The target was an HTH hxlR-type domain-containing protein from Bacteroidales.

Target sequence: MDDTHYREAICPACGIIDRFGDKWSLRILFLLHQKGTLRFNELLRNTPNVSQKMLATALKKLEADKLVNRKLYPEIPPKVEYSLTSLGKSLMSPLDGIIQWALEHSDEILEHRQKTEKQKRV

Starting nanobody, numbered sequentially along the chain: QVQLVESGGGLVQPGGSLRLSCAASGRTDVFDDDYGAAWFRQAPGQGLEAVATIDSGDDDIYYADSVKGRFTISRDNSKNTLYLQMNSLRAEDTAVYYCAAQESWYSEEFYWGQGTLVTVSS

The predicted pose of the binder on its target:
């Protein structure tokens, strides 16, 4: 059993958190929470430095985990929209708690990180 | 390079049935469950209207109110083919029917077929 499989076996929640916990997935979740329903190119414009492939991969992963809803509208021309599911909306309060913790402790964390990085250079 | 070719159109009396097929070539996964697909139609002198859509995920099927209960969209990934079963046909169903397939999971662009004529007449 490799390290990744072992971690998933002893921490079931880690397997879930690892899938939405990357920066692209978190950015998508916050954008959809803030703005409601967005199209792919609107997400792309609001996510600097992401490629189309990386954005599509993250969206497909979030949809597979029932956090994001994708809907094709049979209009002329066709439209595809993304929004949070009820489950995805329920995740945003815990995530806000993590953000508040990070903001509260950012000076301490960044100062220690800078000190550690200077020691590594030496 | 992806091509969609409709077949199964023709002349049928009111109350009759037809089955339209749309065979894809150029890629083997055009009608895979990951992609959206649709049937559109254009009656003489009218604009295009969406008849039926099957979205990625298989459970998200839309029918126009005018065909609900009479038409059934389906696909067979092993044959790379989309179907429209049309039952209880009426004169107002007379149109050119077009097959459409989503270019990629996130795309608002479709590949389009050439159309097949369905005429419902005594």

All the structures and binding outcomes that follow were computed predictions, and none was measured in an experiment.

The first candidate carried A37M in the binder's CDR1, and predicted binding was improved. Neither alanine nor methionine made a steady contact with the target, so any effect was presumably indirect. Elsewhere, binder F40 gained packing on target P74 and binder S56 a hydrogen bond to target E63, while binder D55 lost its hydrogen bond to the backbone of target L72. This design became the current lead.

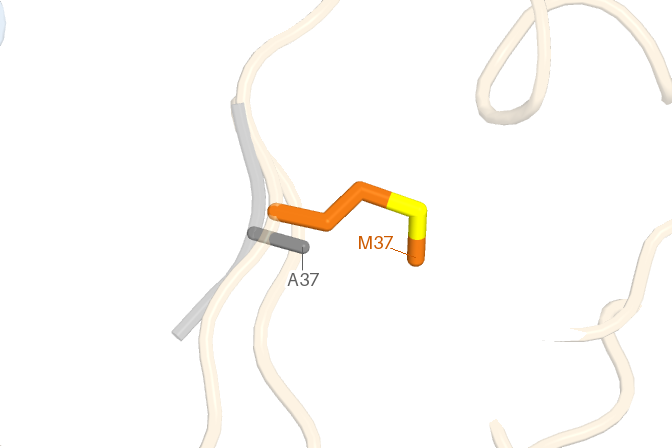
A37M is shown with the old side chain gray and the new one orange; target residues, blue in close-ups, are too distant to appear here. Throughout, dashed lines are the polar contacts of just the one model drawn; the text counts only contacts that most of the models share.

Next came Q102M/E108K/E109V in CDR3, and predicted affinity decreased sharply. In the current lead, Q102 hydrogen-bonded to target R70, E108 formed a salt bridge with target R39, and E109 only grazed target P78. The candidate could not be placed reliably on the target. Losing polar partners for two arginines and putting a lysine near one was a plausible cause, though no single replacement could be blamed.

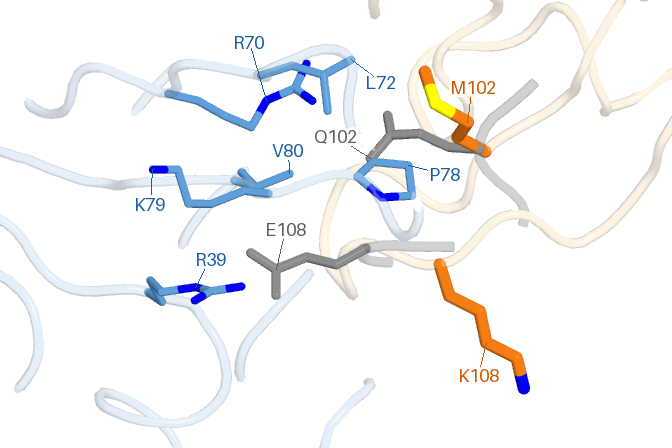
E108K and Q102M are shown with target R39, R70, L72, P78, K79 and V80.

With W105K in CDR3, predicted binding was greatly reduced. The tryptophan had rested against target A56, L59, K60, R70 and Y82, with its backbone hydrogen-bonded to R70. The lysine version had no dependable binding mode, suggesting that this lead relied on the broad ring to cover that patch of helix and strand.

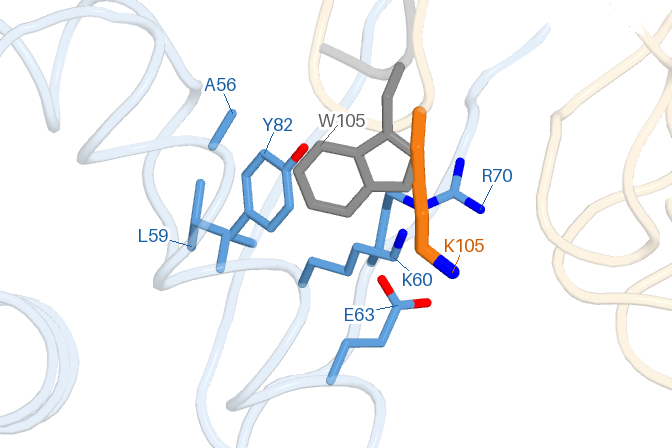
W105K is shown with target A56, L59, K60, E63, R70 and Y82.

The CDR2 replacement T53V left predicted binding essentially unchanged. Threonine had just brushed target P74, whereas valine, similar in size but wholly nonpolar, packed against both L72 and P74. The added contact brought no clear benefit, and the current lead kept its threonine.

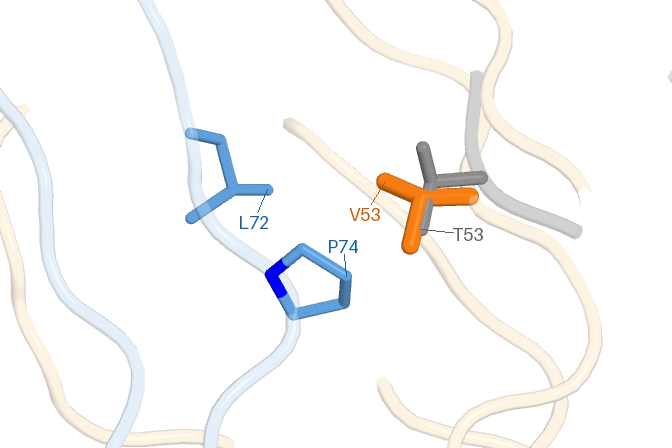
T53V is shown beside target L72 and P74.

For G36D in CDR1, predicted affinity decreased steeply. The glycine had lain at the edge of contact with target R70 and L72, and with aspartate no convincing complex emerged. An acid near an arginine might look attractive, but there may have been no room for a side chain, or the loop may have needed glycine's flexibility.

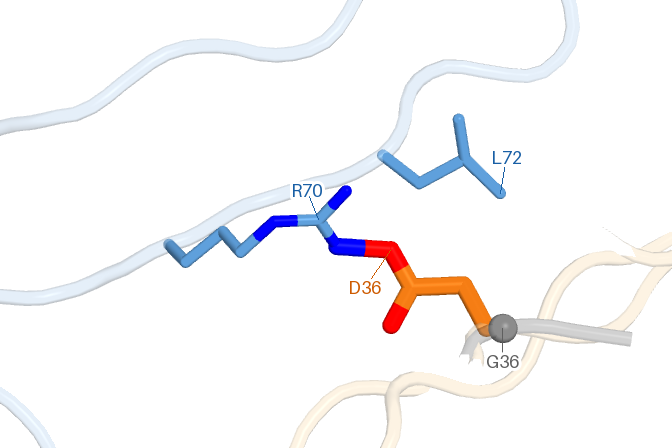
G36D is shown with target R70 and L72.

Another candidate tried W105Y, and predicted binding was strongly reduced. Tyrosine kept an aromatic ring where tryptophan had spanned the target from A56 and L59 across to R70 and Y82, yet the binder's placement became uncertain. Aromatic character alone was apparently insufficient in this lead, which perhaps needed the larger ring's reach.

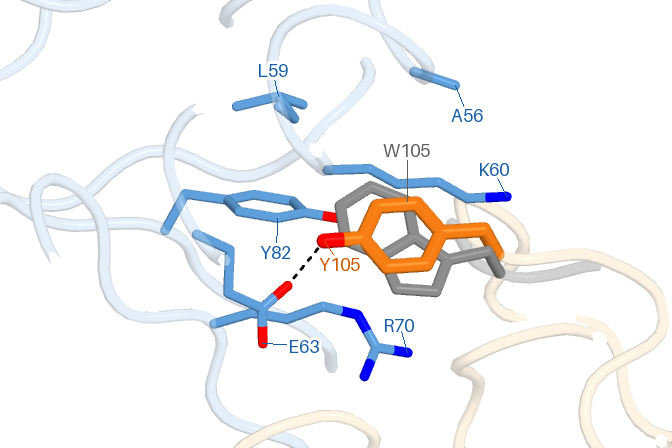
W105Y is shown among target A56, L59, K60, E63, R70 and Y82.

After the CDR3 charge reversal E109K, predicted binding was about unchanged. Glutamate and lysine each made only glancing contact with target P78, and neither had a charged partner on the target, which probably explained the tolerance. The current lead still carried only A37M.

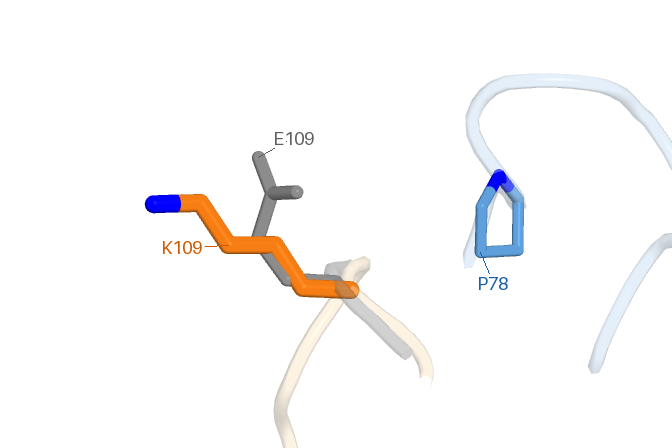
E109K is shown near target P78.

One residue along, F110W increased predicted affinity. Phenylalanine had packed only against target P78. Tryptophan kept that contact, reached target L72 and I76, and hydrogen-bonded to the backbone of E75, while binder W112 also gained contact with target I76. A larger ring with a hydrogen-bond donor seemed to suit this loop of nonpolar side chains and accessible backbone. The current lead became A37M/F110W.

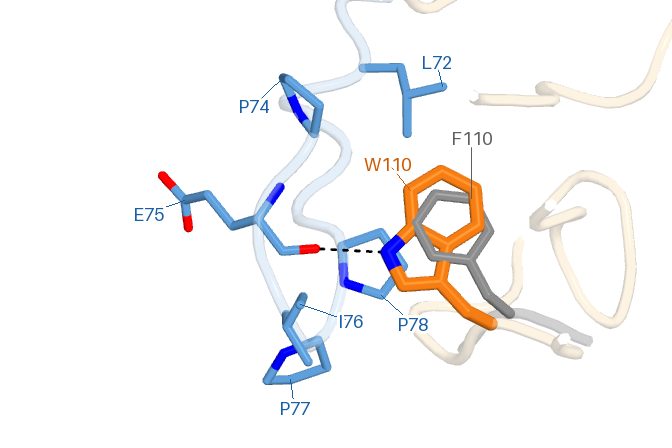
F110W is shown with target L72 and the loop from P74 to P78.

The combination M37A/W105K/E109K followed, and predicted binding was improved. The restored A37 lightly touched target L72, and K109 had no steady contact. K105 gave up the tryptophan's broad packing but formed a salt bridge with target E63 and kept the backbone hydrogen bond to target R70, despite lying near that like charge. Binder F40 also gained packing on target E75 and P78.

W105K alone had been very damaging in an earlier lead. Perhaps W110 now anchored the binder well enough to let position 105 trade packing for a charge pair, but the three replacements were not separated in this background. The current lead now differed from the start by W105K/E109K/F110W.

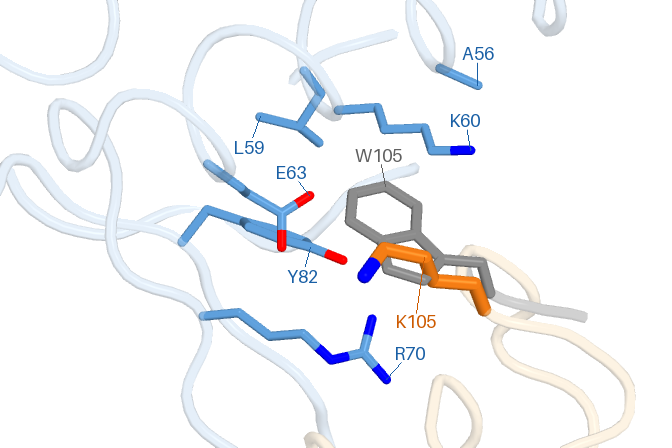
W105K is shown with target A56, L59, K60, E63, R70 and Y82.

Shortening a CDR3 acid with E108D reduced predicted binding. Glutamate had both hydrogen-bonded to target N41 and formed a salt bridge with target R39. Aspartate held on to N41 but lost R39, so the same charge on a shorter arm seemed unable to serve both partners. Glutamate stayed.

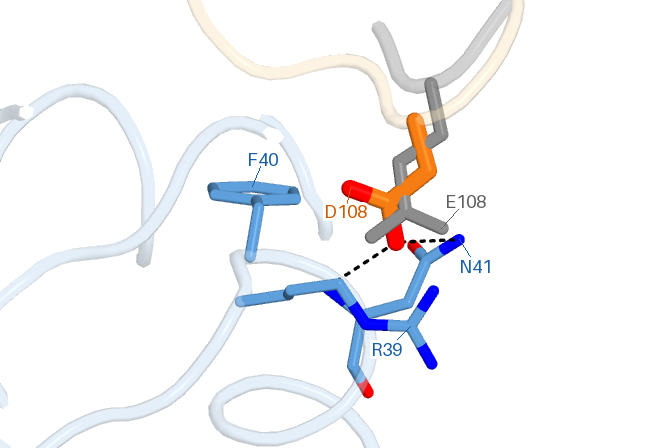
E108D is shown with target R39, F40 and N41.

With T53V/Y62I/Y106R, predicted affinity decreased greatly. In the current lead, T53 and Y62 both lay against target P74, while Y106 packed on target F40, A56, L59 and Y82 and hydrogen-bonded to E63. The candidate found no trustworthy position. Arginine may have suited that largely nonpolar patch poorly, although its effect could not be separated from the CDR2 replacements.

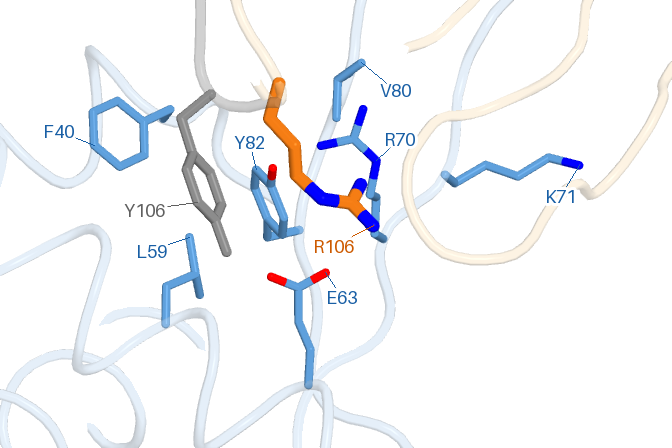
Y106R, laid onto the earlier design's pose, is shown with target residues including F40, L59, E63 and Y82.

Back in CDR1, D34Y left predicted binding much reduced. Aspartate had scarcely reached target R70, and tyrosine scarcely reached target K60. Binder D60 lost its hydrogen bond to the backbone of target L72, but the contacts did not readily explain so large a drop.

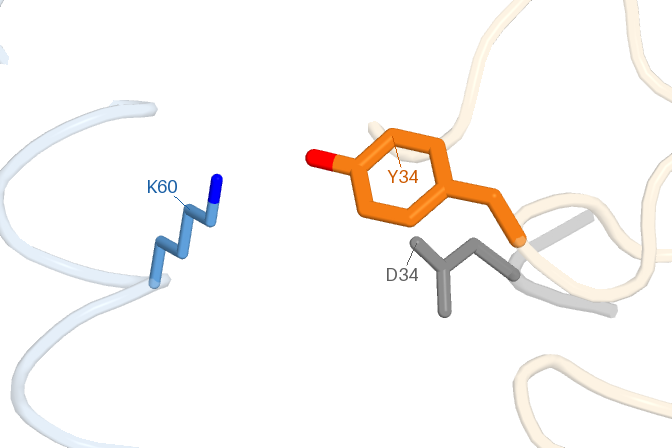
D34Y is shown near target K60.

Predicted binding with Y62W in CDR2 was effectively unchanged. Tryptophan lay against target P74 just as tyrosine had. Aromatic rings often pack well on proline, and either seemed adequate here, so the current lead retained tyrosine.

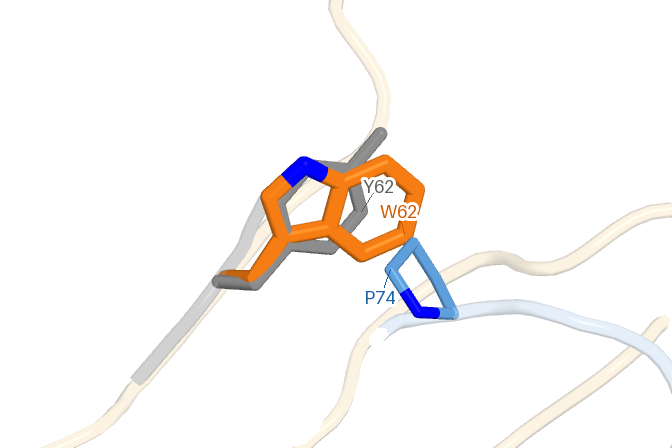
Y62W is shown beside target P74.

The candidate D34L/D55G/Q102R showed a large decrease in predicted affinity. All three original residues had been near target R70: D34 marginally, D55 through a salt bridge and Q102 through a hydrogen bond. No reliable complex was predicted afterwards. Removing two acids and adding an arginine probably made the surroundings inhospitable to R70, though each replacement's share was unknown.

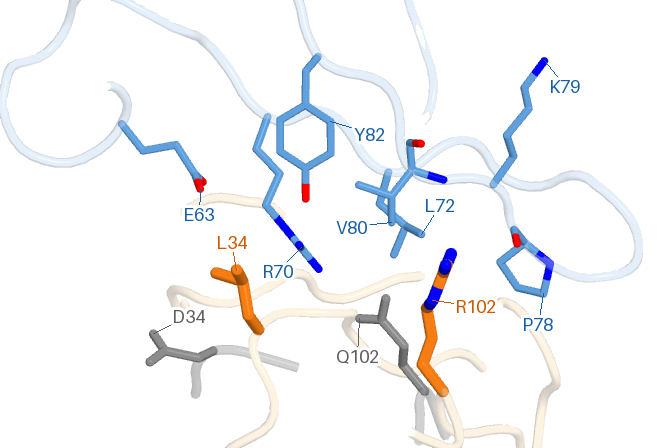
D34L and Q102R, laid onto the earlier design's pose, are shown with target residues including E63, R70, L72 and V80.

When D55S was tried alone, predicted binding was severely reduced. The aspartate had paired with target R70 and packed against L72, and with serine the binder had no well-defined placement. A small neutral hydroxyl apparently could not stand in for the carboxylate.

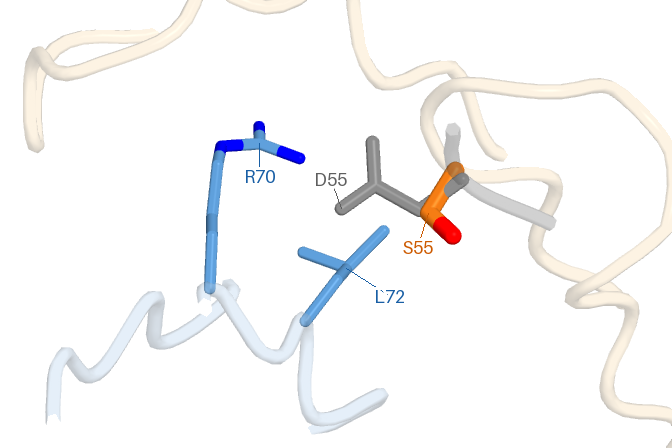
D55S is shown with target R70 and L72.

A ring entered CDR2 with T53F, and predicted affinity decreased substantially. Phenylalanine touched target L72 and P74, as threonine had. However, binder D60 lost both its salt bridge with target K71 and its hydrogen bond to the L72 backbone, and binder F40 lost contact with target E75. Since the compact valine had been tolerated in an earlier lead, bulk that displaced neighbouring contacts was the likely problem.

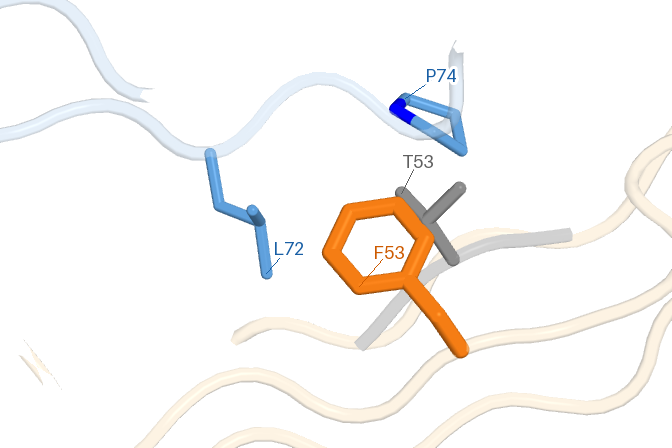
T53F is shown against target L72 and P74.

For Y35N/K105W/W110F, predicted binding was heavily reduced. Position 35 had no steady target contact before or after. W105 recovered packing on target L59, K60, R70 and Y82 at the cost of the salt bridge with E63. F110 kept only packing on target P78, losing L72, P77 and a hydrogen bond to the P78 backbone. This fitted a useful role for W110 without isolating it.

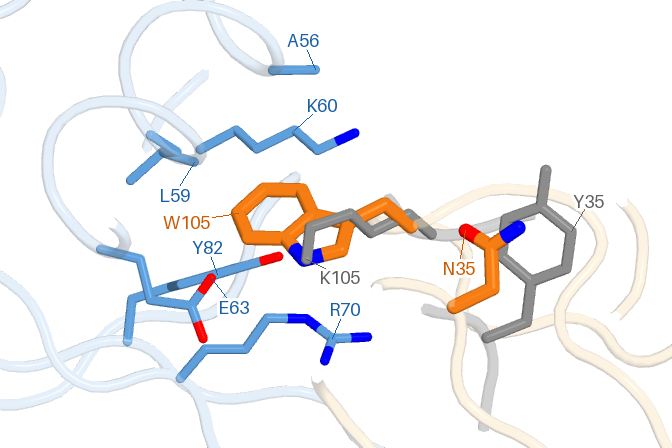
K105W and Y35N are shown with target A56, L59, K60, E63, R70 and Y82.

The CDR2 replacement D55Y decreased predicted affinity sharply. It removed the acid that had paired with target R70, and the binder could no longer be positioned with confidence. Small serine and large tyrosine had fared alike, pointing to the lost charge as the likely common cause.

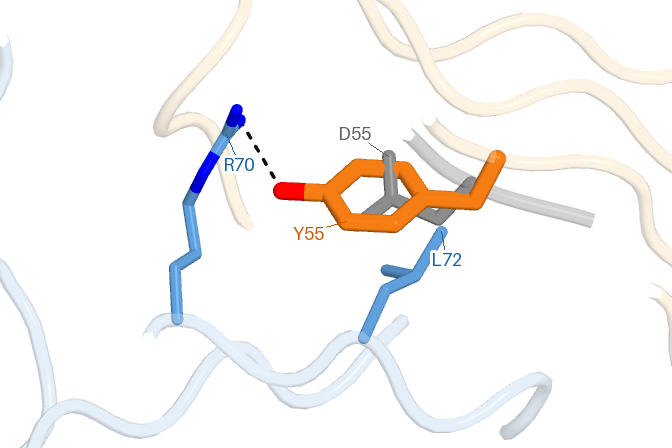
D55Y is shown with target R70 and L72.

The best design overall was therefore W105K/E109K/F110W, with a confidently modelled interface and predicted binding greatly improved over the start.

Final sequence: QVQLVESGGGLVQPGGSLRLSCAASGRTDVFDDDYGAAWFRQAPGQGLEAVATIDSGDDDIYYADSVKGRFTISRDNSKNTLYLQMNSLRAEDTAVYYCAAQESKYSEKWYWGQGTLVTVSS

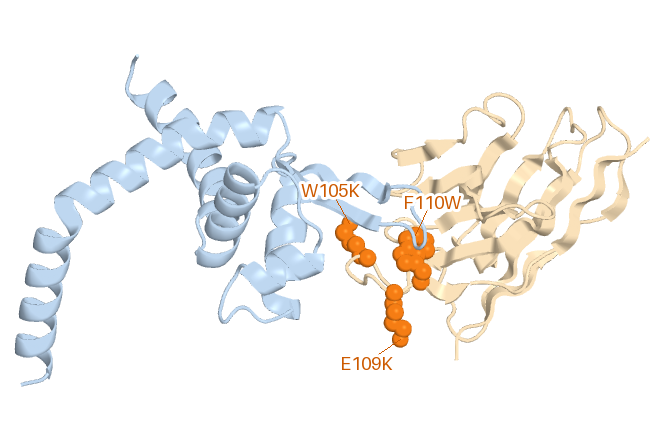
The whole final complex is shown with the target pale blue, the binder pale orange and the side chains that differ from the start as orange spheres.

Taken together, the predictions favored a binder that met the target's charges with well-placed partners. Target R70 was held by an aspartate at binder position 55, supported by Q102. Target R39 and N41 were better served by glutamate than by aspartate at binder position 108, and binder D60, never itself replaced, paired with target K71. At binder position 105 the preference depended on context: tryptophan did best in the early lead with F110, while the best design combined W110 with a lysine facing target E63.

The predictions also favored nonpolar cover for the target stretch from L72 to P78. On the binder, that meant tryptophan at 110, a compact threonine or valine at 53 and an aromatic ring at 62, alongside framework residues F40, L48, A50 and W112. Binder Y106 covered the patch around target F40 and L59, though it was never changed alone, and position 109 tolerated either charge. The things to avoid, by these predictions, were losing the acid at 55, shortening it at 108, putting a bulky ring at 53, and introducing aspartate at 36 or tyrosine at 34, where even faint contact with the target did not make a residue safe to replace.